Substitutions in a nanobody designed against Buchnera aphidicola MinC

The target, septum site-determining protein MinC, possibly a single domain of it: MKDFEKKISQNYFLKTLILDYPIRSGQQIYSNNSDLVINNHVNYGAELISDGNVHIYGKVRGKVLAGVKGDKNSQIFCSNFNPELIAISGKYMLTDQIPKKFLGKSVNVTLRDDTLCIKLLK

The starting nanobody: QVQLVESGGGLVQPGGRLRLSCAASGFTLRNFRVQWYRQSPGTERELVAAITPFVDFADYGDSVKGRFTISRDNAKTTVYLEMNSLKPEDTATYYCSALRGSTEYWGRGTQVTVSS

Numbering is sequential along each chain and follows no antibody scheme. The site combines strands bearing target Tyr30, Ile49, Leu65, Leu85 and Tyr92 with loops bearing Val68, Lys69, Lys72, Ser89, Gly90 and Asp114. The binder's CDR2 lies mainly against the strands, CDR1 reaches target Tyr92 and Lys69, and CDR3 forms hydrogen bonds with the loops. All structures and effects here are computed predictions, and binding was never measured.

Round 1 combines V55Q and T103N, and predicted affinity is much lower than for the starting design. Binder Val55 rests against target Glu47 and Ile49, while Thr103 only grazes target Asp114. The variant cannot be placed reliably. A longer, polar glutamine may fit poorly beside the isoleucine, but the two substitutions cannot be separated.

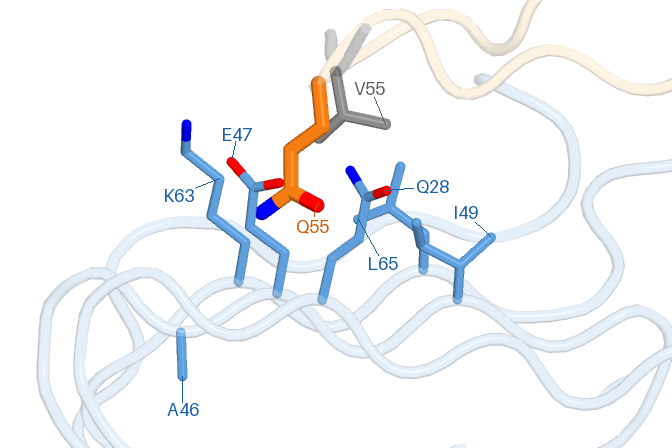
V55Q laid onto the earlier pose near target Glu47, Ile49 and Leu65, with the old side chain gray, the new one orange and target residues blue. These views use one predicted model apiece and draw its polar contacts as dashes; the discussion ignores those that don't recur across predictions.

In round 2, R33W with S102K gives much lower predicted affinity. Binder Arg33 lies against target Lys69, and binder Ser102 hydrogen bonds to target Lys72 and Asp114. No dependable pose emerges for the variant. Lysine removes the serine hydroxyl and could bring a positive charge near target Lys72, although the bulky tryptophan may also contribute.

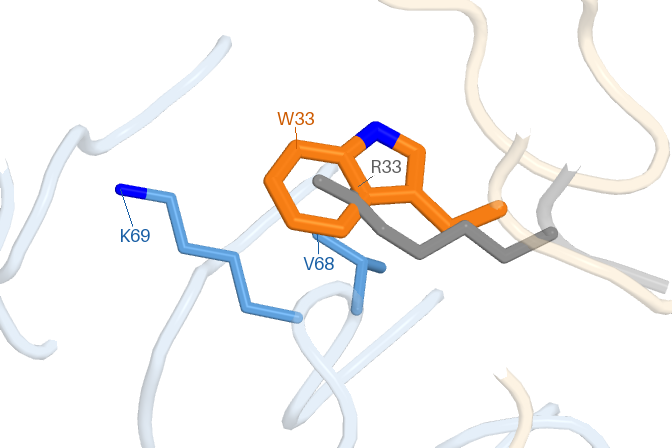
R33W beside target Val68 and Lys69.

Round 3 pairs F54V with L99E, and predicted affinity is far lower. Binder Phe54 covers a hydrophobic patch of target Leu65, Leu85 and Tyr92, whereas Leu99 just brushes target Lys69 and Gly70. Valine is probably too short to span that patch. The variant's placement is uncertain, however, and the new glutamate could share the blame.

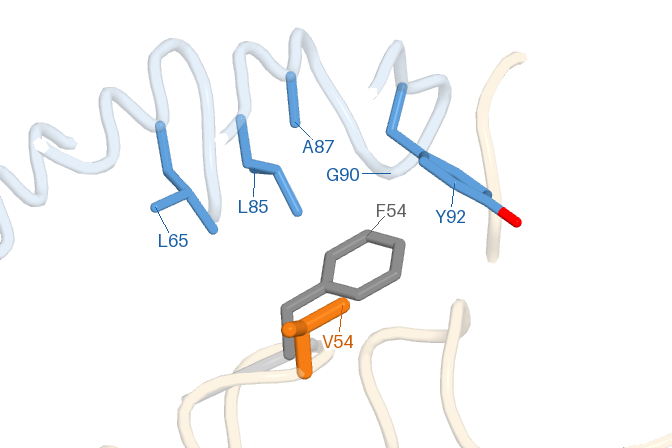
F54V laid onto the earlier pose, with target Leu65, Leu85 and Tyr92.

T52W and L99K, in round 4, lower the predicted affinity. Binder Thr52 touches only target Val68, and tryptophan extends that contact to Leu65, Ala87, Ser89 and Gly90. The backbone of binder Asp56 also gains a hydrogen bond to target Gln28. However, the new Lys99 sits near target Lys91, and binder Ser102 loses a hydrogen bond to target Asp114. Charge repulsion and the lost bond may outweigh the broader contact.

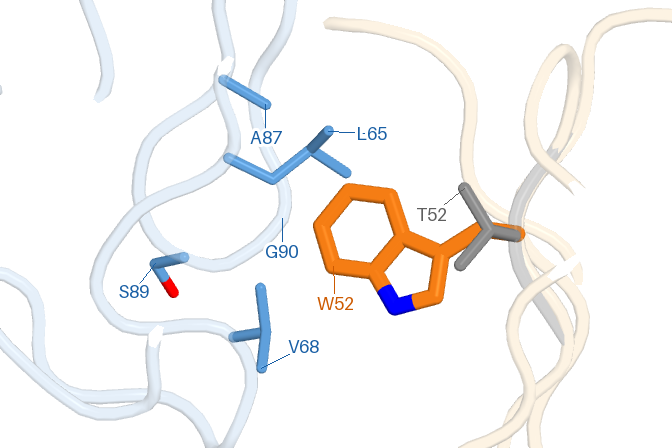
T52W with the old binder laid onto the new pose, near target Leu65, Val68 and Ala87.

Round 5 makes F32Y alone, and predicted affinity is higher. Neither phenylalanine nor tyrosine at this CDR1 position keeps a lasting contact with the target, so direct contacts do not explain the gain. Elsewhere, the backbone of binder Asp56 gains a hydrogen bond to target Gln28, which suggests an indirect effect on how the loops sit. F32Y is carried forward in the running best.

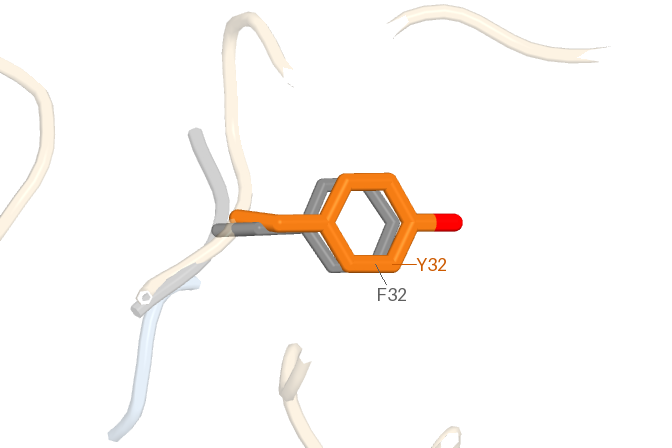
F32Y, with no target residue close enough to be drawn.

With V55L in round 6, predicted affinity is much lower than for the running best. There, binder Val55 nestles among target Glu47, Ile49 and Leu65, but the leucine variant has no trustworthy pose. Since leucine is also hydrophobic, the position seems to depend on valine's compact, beta-branched shape.

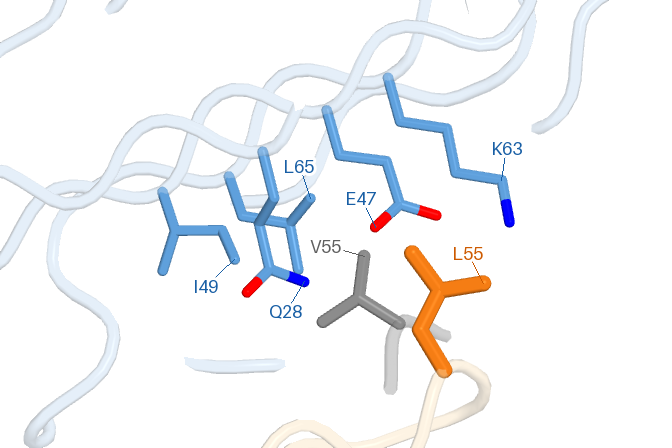
V55L laid onto the earlier pose, with target Glu47, Ile49 and Leu65.

Round 7 tries F57L, which leaves predicted affinity essentially unchanged. Binder Phe57 in CDR2 contacts target Gln28, Tyr30 and Ile49, and leucine retains only Tyr30. Backbone hydrogen bonds from binder Phe54 to target Lys63 and from binder Asp56 to target Gln28 disappear. In possible compensation, binder Asn31 hydrogen bonds to the backbone of target Gly90, and binder Pro53 settles against the same glycine. The running best keeps Phe57.

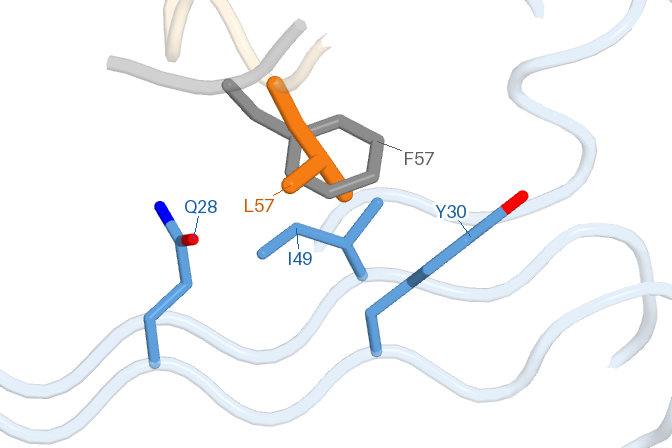
F57L beside target Gln28, Tyr30 and Ile49.

F57K follows in round 8, with much lower predicted affinity. Like leucine, lysine touches only target Tyr30, and the same two backbone hydrogen bonds are lost, but this time nothing is gained elsewhere. A charged side chain appears to be a poor replacement on this largely nonpolar surface.

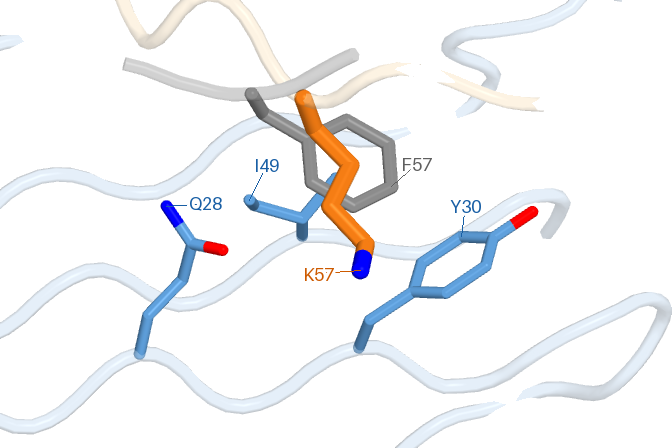
F57K beside target Gln28, Tyr30 and Ile49.

Round 9 introduces D56L and L99N, and predicted affinity is far lower. Binder Asp56 bonds to target Gln28 through its backbone, and Leu99 leans on target Gly70. The variant's position is too uncertain to read contacts from. Leucine could in principle make the same backbone bond, so the cost may lie in the shape of CDR2, the change at position 99, or both.

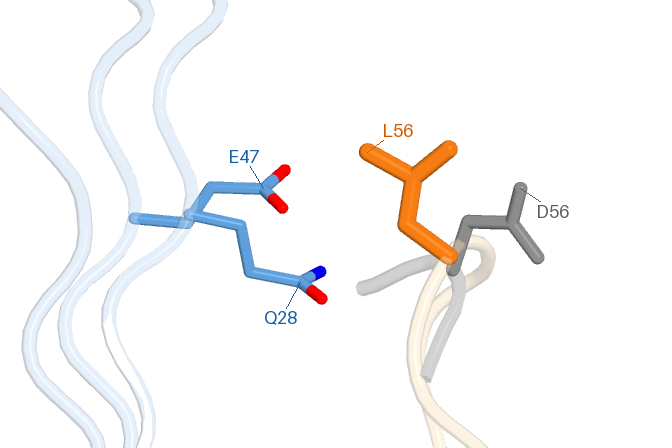
D56L laid onto the earlier pose, near target Gln28 and Glu47.

In round 10, F57Q makes predicted affinity much lower. Glutamine gives up the ring's contacts with target Tyr30 and Ile49 and only skims Gln28. The binder shifts, and its Phe54 and Asp56 lose their backbone hydrogen bonds. Taken with leucine and lysine, this suggests that position 57 needs hydrophobic character more than an aromatic ring as such.

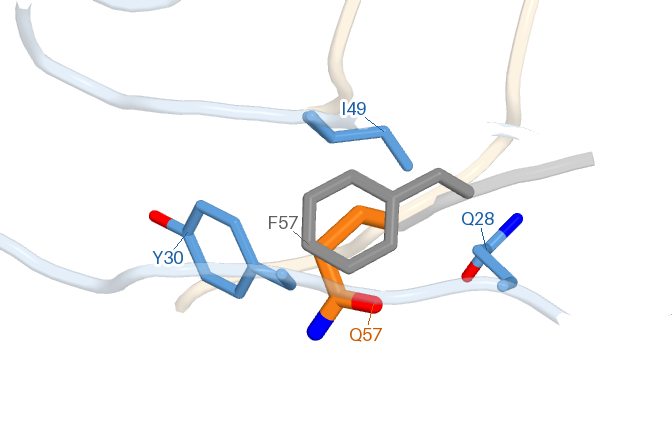
F57Q beside target Gln28, Tyr30 and Ile49.

Round 11 makes N31G, and predicted affinity is much higher. Binder Asn31 in CDR1 lies against target Tyr92, whereas glycine has only a faint contact with target Gly90. The neighbouring binder Arg30 now hydrogen bonds to Tyr92. Removing the side chain may give the loop the room or flexibility to bring position 30 against that ring. N31G joins F32Y in the running best.

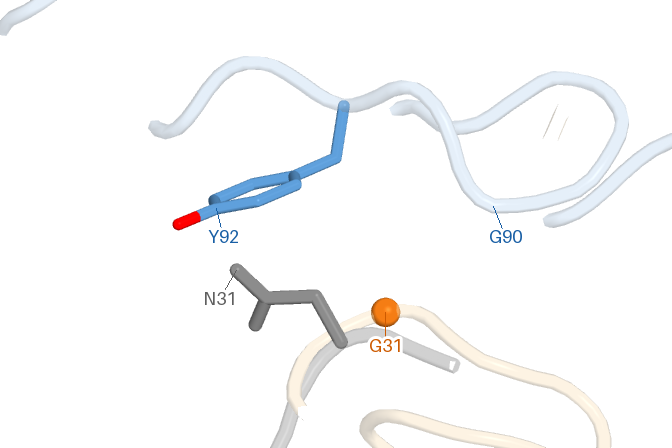
N31G near target Gly90 and Tyr92.

V55M and S102N come together in round 12 and yield much lower predicted affinity. They alter both the binder valine seated against target Glu47, Ile49 and Leu65 and the binder serine bonded to target Lys72 and Asp114. No reliable pose results. Both replacements are larger and may crowd their sites, though neither is tested alone.

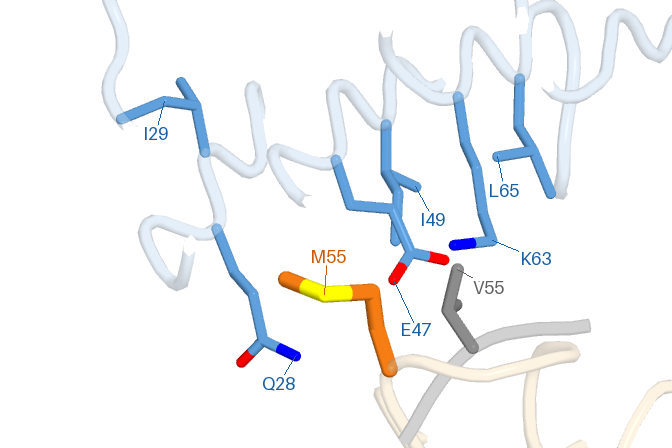
V55M among target Glu47, Ile49 and Leu65.

Round 13 tries G31T, and predicted affinity is lower. Threonine restores contact between position 31 and target Tyr92, but binder Arg30 loses its hydrogen bond to that tyrosine, and binder Gly101 loses a backbone hydrogen bond to target Ser89. As with asparagine, a side chain here seems to obstruct better contacts nearby.

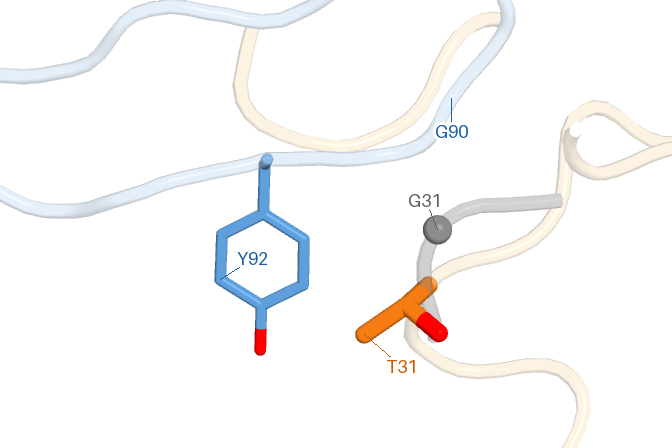
G31T near target Gly90 and Tyr92.

For R30S with G31P, in round 14, predicted affinity is far lower. Binder Arg30 both lies against target Tyr92 and hydrogen bonds to it, while serine holds no persistent contact. Proline makes only glancing contact with target Gly90 and Tyr92. The shorter reach at position 30 and a stiffer backbone at 31 are both plausible causes.

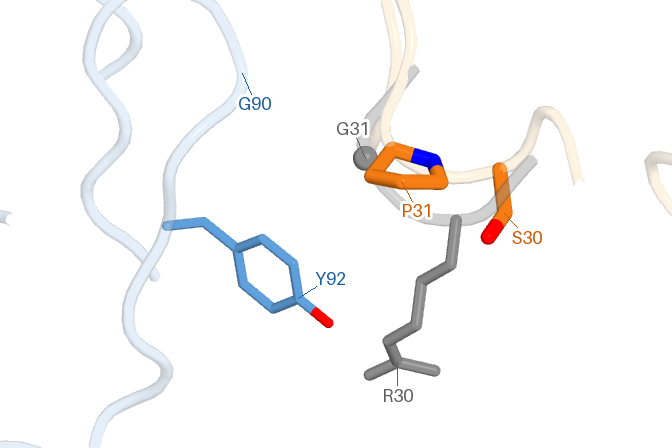
G31P and R30S near target Gly90 and Tyr92.

Round 15 makes L99Y alone, and predicted affinity is much lower. Binder Leu99 in CDR3 lightly touches target Lys69 and Gly70, whereas tyrosine sits against Gly70 and hydrogen bonds to its backbone. These added contacts do not explain the loss. The result does warn that changes at position 99 may have mattered in the earlier paired rounds.

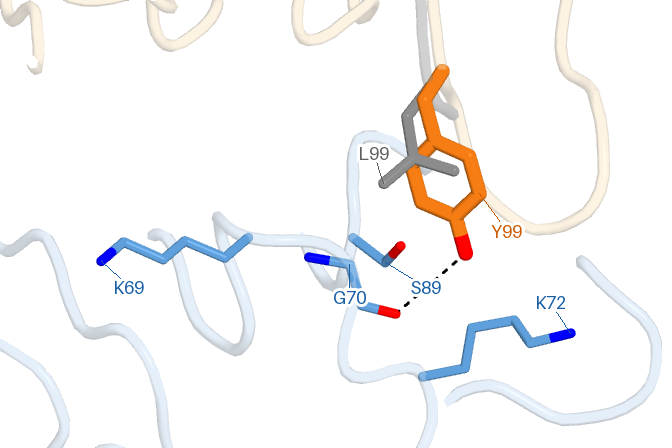
L99Y near target Lys69, Gly70, Lys72 and Ser89.

In round 16, R30L and R100S give higher predicted affinity. Binder Leu30 stays against target Tyr92 without arginine's hydrogen bond. Binder Arg100 lay along target Gly90 and Lys91, placing two positive charges close together, and serine only grazes those residues, Ser89 and Asp114. Binder Phe54 also gains contact with target Ala87. Relief of repulsion is a reasonable explanation, as is leucine's fit against the ring, but neither substitution can take sole credit. Both enter the running best.

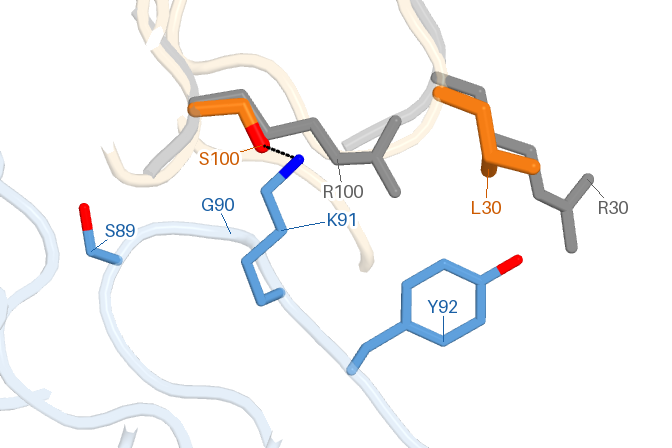
R100S and R30L near target Ser89, Gly90, Lys91 and Tyr92.

Round 17 tries L30F, and predicted affinity stays about level. Phenylalanine rests against target Tyr92 as leucine does, so either hydrophobic side chain appears to serve, with no clear benefit from the ring. The running best keeps Leu30.

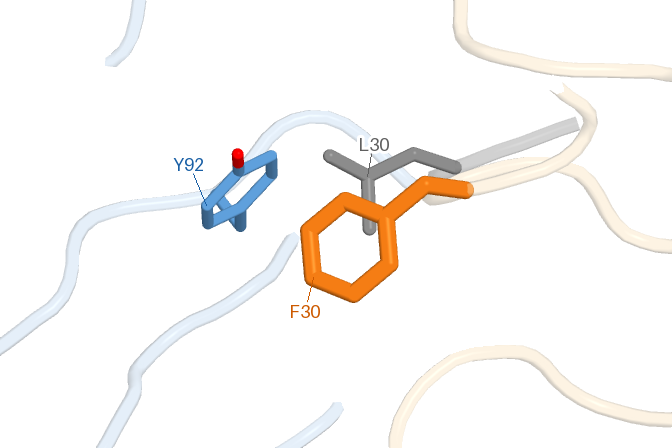
L30F beside target Tyr92.

With R33F in round 18, predicted affinity is much lower. Phenylalanine keeps arginine's contact with target Lys69, but the binder moves. Its Pro53 meets target Val68, its Asp59 forms a salt bridge with Lys69, and its Thr103 hydrogen bonds to Asp114. Meanwhile, binder Phe54 loses its backbone bond to target Lys63, and binder Val55 leaves target Glu47 and Leu65. The new loop contacts apparently fail to make up for the disturbed seating of CDR2 on the strands.

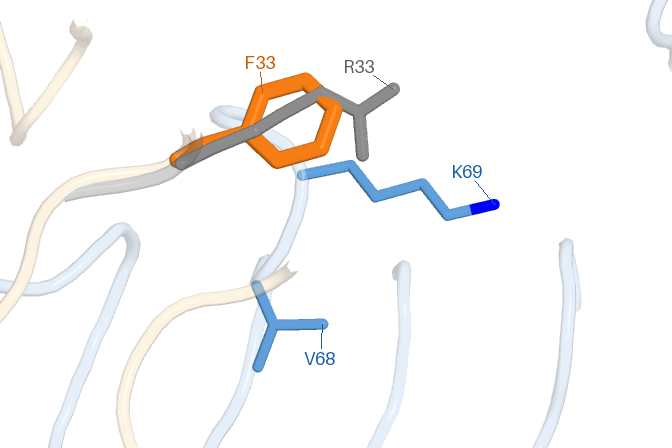
R33F with the old binder laid onto the new pose, beside target Val68 and Lys69.

The best design overall is the one from round 16, carrying R30L, N31G, F32Y and R100S. Its predicted affinity is much higher than that of the starting nanobody, and its interface is modelled with confidence.

Its sequence: QVQLVESGGGLVQPGGRLRLSCAASGFTLLGYRVQWYRQSPGTERELVAAITPFVDFADYGDSVKGRFTISRDNAKTTVYLEMNSLKPEDTATYYCSALSGSTEYWGRGTQVTVSS

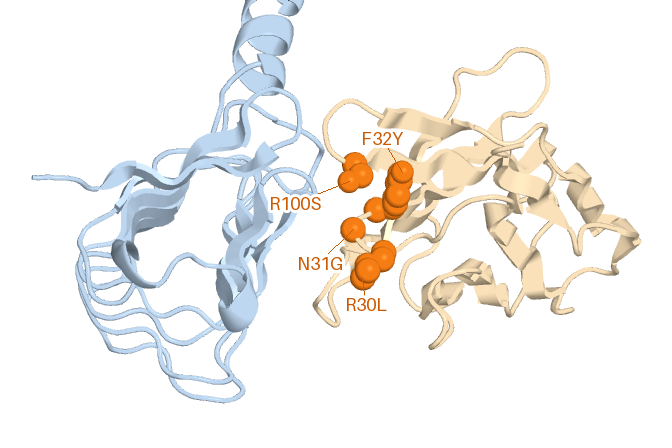
The whole final complex, with the target pale blue, the binder pale orange and side chains that differ from the start as orange spheres.

The predictions favor a binder with a hydrophobic CDR2 seated on MinC's strands. Binder Phe54 spreads its ring over target Leu65, Leu85, Ala87, Gly90 and Tyr92, compact Val55 fits against target Glu47, Ile49 and Leu65, and position 57 needs a nonpolar side chain, phenylalanine or leucine, against target Tyr30. Backbone hydrogen bonds to target Lys63 and Gln28 accompany this packing. In CDR3, small residues supply the polar contacts, with binder Gly101 bonding to target Ser89 and binder Ser102 to target Lys72 and Asp114.

Around that core, the predictions favor glycine at binder position 31, tyrosine at 32, arginine at 33 and leucine at 99. They also favor leucine or phenylalanine at 30, against target Tyr92, in combination with a small neutral residue at 100. They count against longer side chains at 55, polar or charged ones at 57, aromatic ones at 33 or 99, and probably positive charge near target Lys91. Added contacts alone are a poor guide at this site, especially when they come at the expense of those that CDR2 and CDR3 already make.